Student: A loop on the target, a DUF5678 domain-containing protein from Planctomycetia, presents an arginine to an antibody Fv. The target sequence is MSEYELNQQAAEQIRRDFKLGDQRFQNGQCVALLDGKVIAVKENMAEALKALRTVDSTPDRGMLVTVTAPAVDVIR

The starting heavy and light chains are VH: QVQLQQSGAELMKPGASVKISCKATGYTFTDYFMEWVKQRPGHGLEWIGEIIIIKGITHYNEKFKGKATFTADKSSNTAYMQLSSLTSEDSAVYYCARVDSKLDLAIGYWGQGTSVTVSS VL: DIKMTQSPSSMYASLGERVTITCKASQDVDKYVNWFQQKPGKSPKTLIYRSSKLMDGVPSRFSGSGSGQDYSLTISSLEYEDMGIYYCLQGLYSPVTFGSGTKLEIK

The two are predicted to dock like this:
Amino acid sequence: MSEYELNQQAAEQIRRDFKLGDQRFQNGQCVALLDGKVIAVKENMAEALKALRTVDSTPDRGMLVTVTAPAVDVIR
Amino acid sequence: QVQLQQSGAELMKPGASVKISCKATGYTFTDYFMEWVKQRPGHGLEWIGEIIIIKGITHYNEKFKGKATFTADKSSNTAYMQLSSLTSEDSAVYYCARVDSKLDLAIGYWGQGTSVTVSS
Amino acid sequence: DIKMTQSPSSMYASLGERVTITCKASQDVDKYVNWFQQKPGKSPKTLIYRSSKLMDGVPSRFSGSGSGQDYSLTISSLEYEDMGIYYCLQGLYSPVTFGSGTKLEIK
């Protein structure tokens, strides 16, 4: 399964359930995903992106997810 | 002022079902999760599960799957927990509690509790 | 499930004493720890969230600290109204789990 597919599946589960595995999320959180795994949970997208790029500076790698209804996905 | 008002004490027979209500005031009901907690002497506190009201999604502690069912009525700002097939092990005080999104998944506010007693 | 090991189970302390209650999580819970107080016949009242942040209206003599697996609640100068049972909980992982409680009594 590709990294994109892993991140997409994780993002869909977070949006659907406000949970990924046993980890709980709340409305308004911004989540950074890498290789289908949560690497940061932040208050806004700018902080989530910064955390993602601190772990891996490669442009366009990883995925950002907003925990809201409706959810907004941003790949940066 | 956030307030969670639970229904009154219940005396039940084994095998029956009971439905506990939790009426929320002082905030936007759909913006928050509602948690349910069991408290019993000698067994401490146990998380039963939660309902994510805006999505209508429920998560249950595995220990309570098949025992507890959560619902909510958005028009009356009321959450419900039904307990089925009651036994003496279900005798406890049950709390509804609001998870606060601004408090990092903390339980910010608790209801007053509902005592359920199952006669043997 | 994450086990929250709370100690002591009970204690006696004098007015004005500094009191510390501890809670150890079986794995890292990233400061998603609450502390709450329950008085006999009353509903719980949350005191501390995210390990160290004070709820509105809670006296400043209460404080919390900790990270990773090790957390504590401190009452800097015990007052008579502080009697009751104190609990910790972790909220990061499902199921949410609680400490066994600490009964605080005044000598």

How is that arginine held?

Tutor: Target R24 forms salt bridges with heavy E35 and E50, hydrogen-bonds to the backbone of light G91 and L92, and lies against light V96 and heavy L105. Nearby, heavy CDR-H2 covers target F18, and CDR-H3 meets target Q26. Numbering runs sequentially along each chain, without an antibody scheme. All structures and effects here are computed, from comparisons of predicted interfaces, and none is measured.

Student: Is it correct to say that heavy D104->N/L105->I outperforms the starting design?

Tutor: Incorrect; predicted performance is on par, so the start remains the running best. In CDR-H3, D104 has no steady contact, whereas asparagine hydrogen-bonds to target Q29. But L105 rests against target R24 and Q26, and isoleucine only grazes Q26. The gain and loss may cancel.

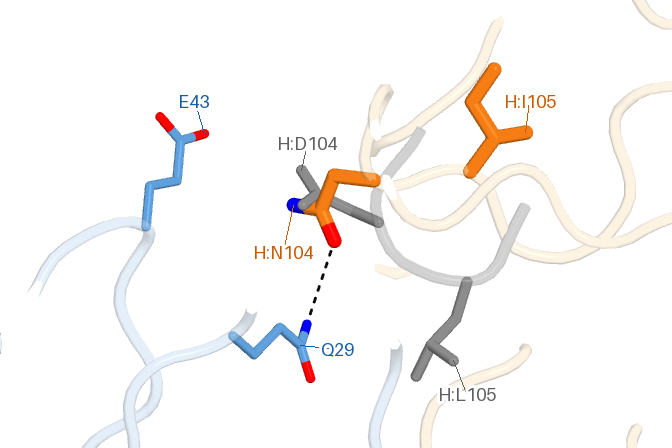
Heavy D104->N/L105->I near target Q29 and E43, with the old binder laid onto the new pose, old side chains gray, new ones orange and target residues blue. In every panel, a dashed line is a polar contact in that particular model; the text follows the consensus of the predictions, so the two can differ.

Student: Compared with the running best, does heavy I52->P/S101->N improve binding?

Tutor: No, predicted binding declines. N101 keeps the serine's backbone hydrogen bond and packing with target Q26. In CDR-H2, however, proline gives up I52's contact with target F18, and heavy K55 leaves that ring too. Uncovering an aromatic side chain is a plausible cost, though the mutations aren't separated.

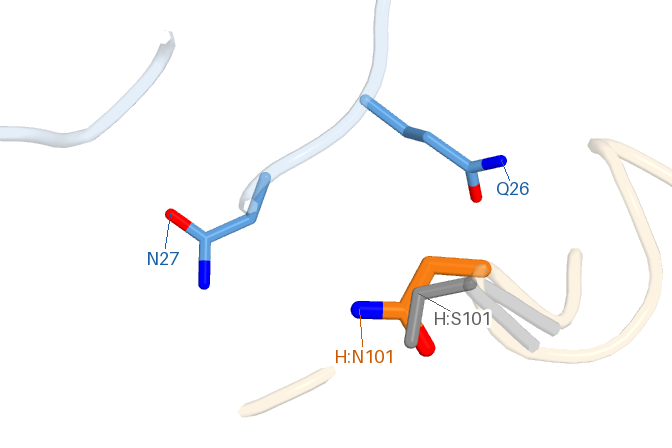
Heavy S101->N beside target Q26 and N27.

Student: Weaker or stronger: the binder with heavy S101->G/light S94->D?

Tutor: Stronger, by prediction, and it becomes the running best. In CDR-L3, D94 keeps the serine's backbone hydrogen bond to target D22 and its contact with R24, and adds a salt bridge to target K19. Heavy G101 loses the hydrogen bond to Q26 and hardly reaches it. The charge pairing looks the likelier benefit, but this design alone can't establish that.

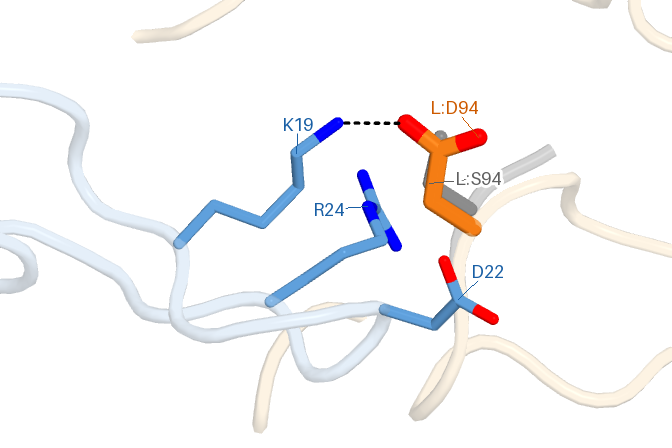
Light S94->D with target K19, D22 and R24.

Student: Tell me if heavy I57->V compromises binding.

Tutor: No, modelled binding is intact, and the running best stays. Both side chains only skim target R16 and D17 from CDR-H2, so there seems little for the smaller valine to lose.

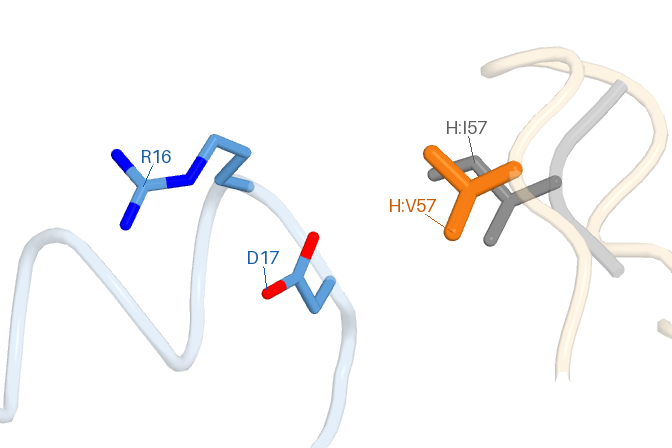
Heavy I57->V near target R16 and D17.

Student: Is heavy K55->R/H59->Y a gain-of-affinity change?

Tutor: No, predicted affinity is about unchanged, so neither is kept. K55 hydrogen-bonds to the backbone of target R15 and leans on F18; arginine instead reaches the backbone of R16 and touches P70. Y59 retains the histidine's contact with target K19 and adds a hydrogen bond to the D17 backbone. Light K53 also gains a salt bridge to target E43. The contacts don't explain why these additions bring no benefit.

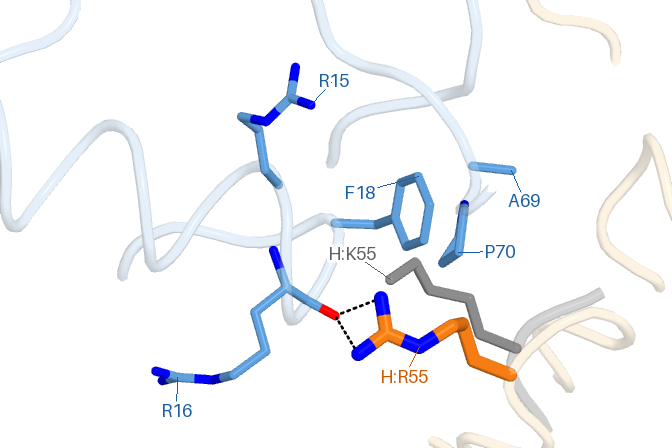
Heavy K55->R among target R15, R16, F18, A69 and P70.

Student: Is heavy E50->D/light V96->A harmful or helpful?

Tutor: Very harmful, apparently: the prediction is far worse and yields no reliable pose. Both mutations shorten side chains around target R24. Aspartate keeps the charge of E50 but may fall short of the salt bridge, while alanine offers less surface than valine to support the arginine. Either or both could be responsible.

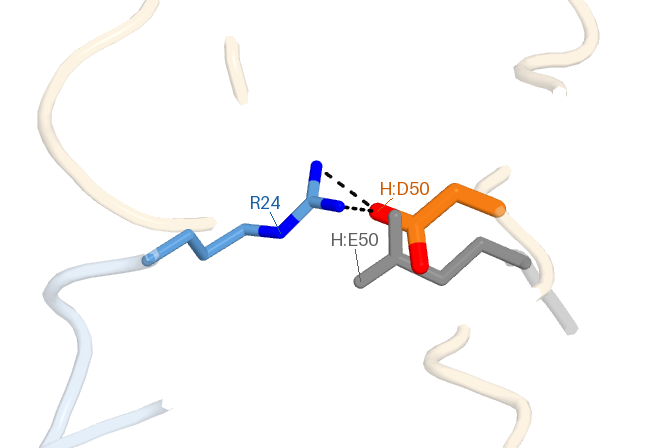
Heavy E50->D and target R24.

Student: Is it correct to say that light D94->K outperforms the running best?

Tutor: Incorrect; it is predicted to underperform badly, and the complex can't be placed with confidence. Lysine replaces the acid that pairs with target K19, bringing a positive charge toward both K19 and R24. Repulsion is a reasonable inference.

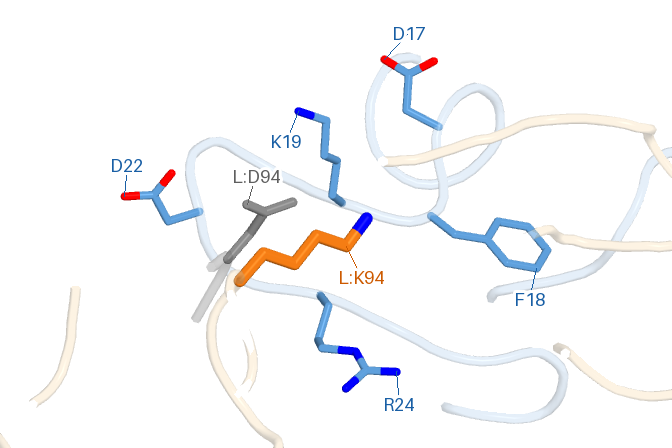
Light D94->K with target K19, D22 and R24.

Student: Against the running best, does heavy G101->P/D104->G improve binding?

Tutor: No, computed binding declines. Proline loses the glycine's faint contact with target Q26. G104 removes an acid close to the like-charged target E43, which sounds favorable, and brushes Q26. These contacts don't account for the decline. Moving glycine and introducing proline may alter the shapes CDR-H3 can adopt.

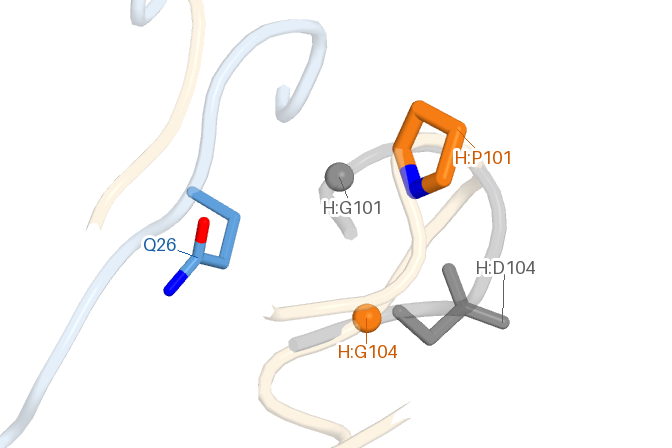
Heavy G101->P/D104->G near target Q26, with the old binder laid onto the new pose.

Student: Weaker or stronger: the binder with light D94->N?

Tutor: Much weaker, in the prediction. Asparagine is nearly the same shape as aspartate and keeps the backbone hydrogen bond to target D22 and the contact with R24. It also lies against D22, but loses the salt bridge and packing with K19. Together with the lysine result, this suggests that the negative charge itself matters, so D94 stays.

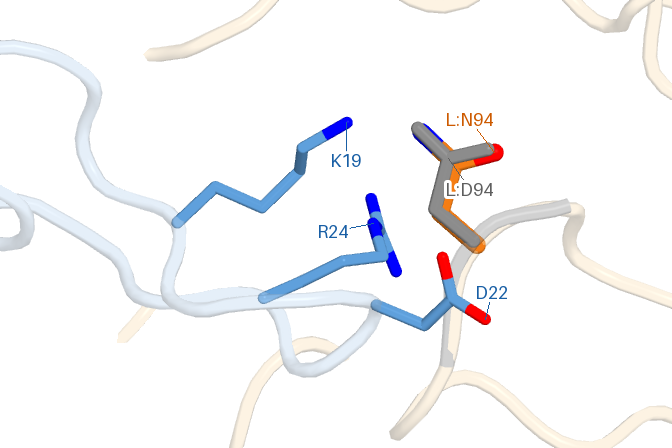
Light D94->N beside target K19, D22 and R24.

Student: Tell me if heavy V99->T/L103->N compromises binding.

Tutor: It doesn't; it strengthens predicted binding and becomes the running best. V99 only grazes target R24 and Q26, whereas the similarly sized threonine has a hydroxyl and hydrogen-bonds to Q26. L103 has no steady contact, but N103 meets target E43 and hydrogen-bonds through its backbone to Q29. The backbones of heavy D104 and L105 gain hydrogen bonds to target Q26 and R24, respectively, and heavy I57 settles against D17. Polar residues seem to suit this polar surface, though the credit belongs to the pair.

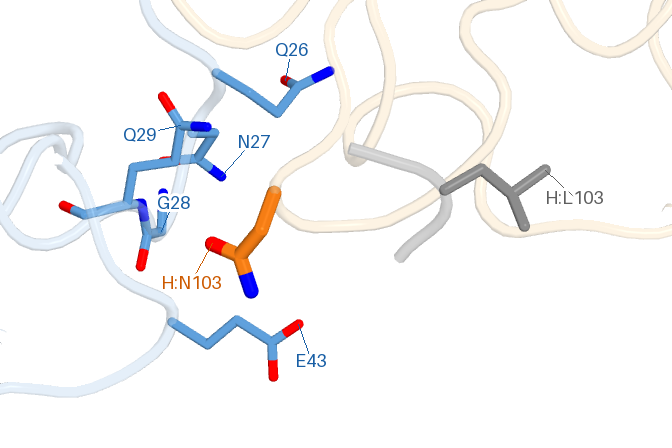
Heavy L103->N near target Q26, N27, Q29 and E43, with the old binder laid onto the new pose.

Student: Is heavy L105->I/light Y93->L a gain-of-affinity change?

Tutor: No, it reduces predicted affinity. I105 keeps the leucine's contacts with target R24, F25 and Q26, and L93 lies against target D22 and Q23 as tyrosine does. The visible losses are elsewhere: light Y32's hydrogen bond to target Q29 and light D94's packing against K19. The fit may shift subtly, but neither mutation can be singled out.

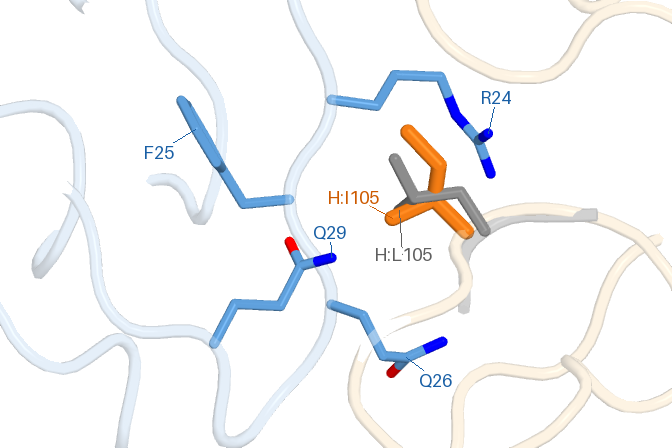
Heavy L105->I with target R24, F25, Q26 and Q29.

Student: Is heavy K102->D/light L92->E harmful or helpful?

Tutor: Severely harmful, by prediction, with no trustworthy pose. Heavy K102 only skims target Q26 and N27, while light L92 lies against Q23 and shares a backbone hydrogen bond with R24. Glutamate might disturb that arrangement, or the added negative charge might sit poorly near target acids such as D22 and E43. Without a pose, these are guesses.

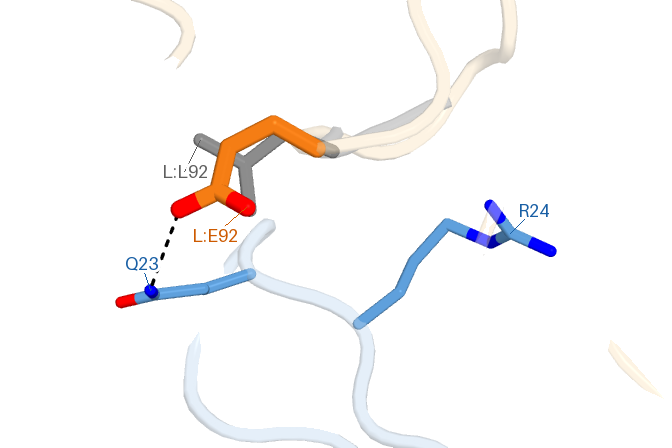
Light L92->E near target Q23 and R24.

Student: Is it correct to say that heavy I57->V outperforms the present running best?

Tutor: Incorrect; predicted performance is again on par, and isoleucine stays. I57 now rests against target D17, and valine reduces that to a glancing touch of R16 and D17. That contact apparently contributes little.

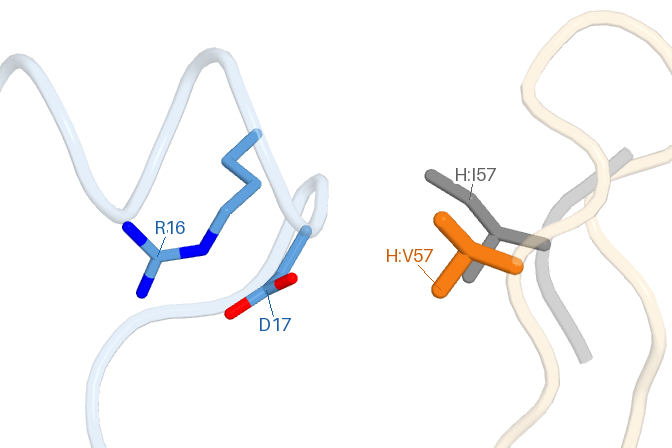
Heavy I57->V beside target R16 and D17.

Student: Compared with the running best, does heavy F33->Q improve binding?

Tutor: Yes, predicted binding improves, making this the running best. In CDR-H1, phenylalanine lies against target F18 and Q26. Glutamine stays against Q26 and hydrogen-bonds to it and to the F25 backbone, which a phenyl ring cannot do. Heavy I54 picks up contact with F18, and the heavy D31 backbone bonds to target N27. Heavy D104 and light Y32 lose their hydrogen bonds to Q26 and Q29, respectively. This mutation stands alone, so it earns the credit, probably by satisfying the loop's polar groups while F18 stays covered.

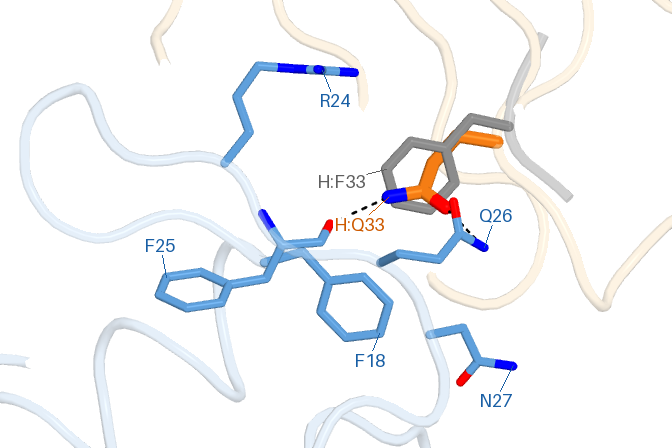
Heavy F33->Q among target F18, R24, F25, Q26 and N27.

Student: Weaker or stronger: the binder with heavy D104->N/L105->N?

Tutor: Neither, as modelled, so the running best stays. Position 104 only brushes target Q26 and Q29 either way. N105 keeps its backbone hydrogen bond to R24 and its contact with Q26, but trades the leucine's packing against R24 and F25 for hydrogen bonds to the R24 backbone and Q29. The exchange seems roughly even.

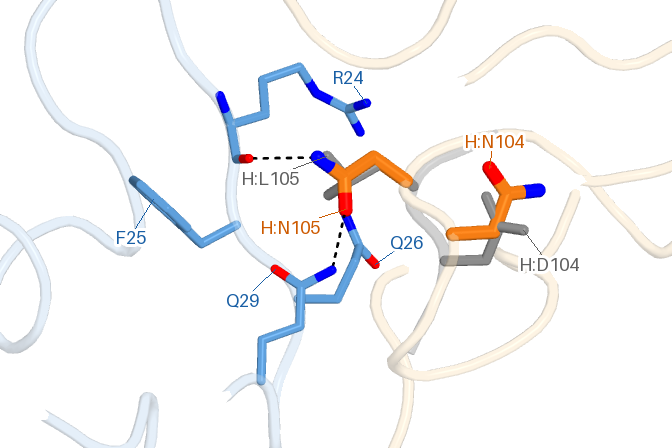
Heavy D104->N/L105->N with target R24, F25, Q26 and Q29.

Student: Which design is best overall?

Tutor: The one carrying heavy F33->Q/V99->T/S101->G/L103->N and light S94->D. It is predicted to bind far better than the start, with a confidently modelled interface. Its chains are VH: QVQLQQSGAELMKPGASVKISCKATGYTFTDYQMEWVKQRPGHGLEWIGEIIIIKGITHYNEKFKGKATFTADKSSNTAYMQLSSLTSEDSAVYYCARTDGKNDLAIGYWGQGTSVTVSS VL: DIKMTQSPSSMYASLGERVTITCKASQDVDKYVNWFQQKPGKSPKTLIYRSSKLMDGVPSRFSGSGSGQDYSLTISSLEYEDMGIYYCLQGLYDPVTFGSGTKLEIK

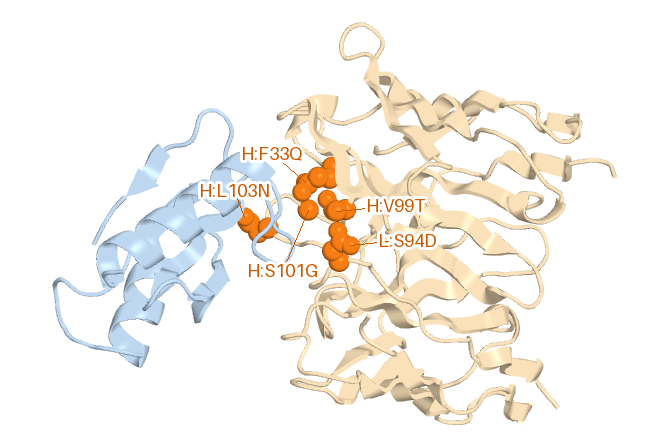
The whole final complex, with the target pale blue, the binder pale orange and side chains that differ from the start as orange spheres.

Student: What does this target want from a binder?

Tutor: The predictions favor enclosing target R24 with glutamates at heavy 35 and 50, valine at light 96, and backbone hydrogen bonds from light 91 and 92 and heavy 105. They favor aspartate at light 94 to pair with target K19. Around target F25 and Q26 they favor hydrogen-bonding side chains: glutamine at heavy 33, and threonine at heavy 99 together with asparagine at 103. Target F18 appears to want nonpolar cover, supplied by heavy I52 and I54 and the long side chain of K55. Heavy 57 accepts isoleucine or valine.

They disfavor asparagine or lysine at light 94. From paired mutations, and so less certainly, they also warn against shortening the side chains around R24, placing proline at heavy 52 or 101, putting acids at heavy 102 and light 92, and combining heavy I105 with light L93.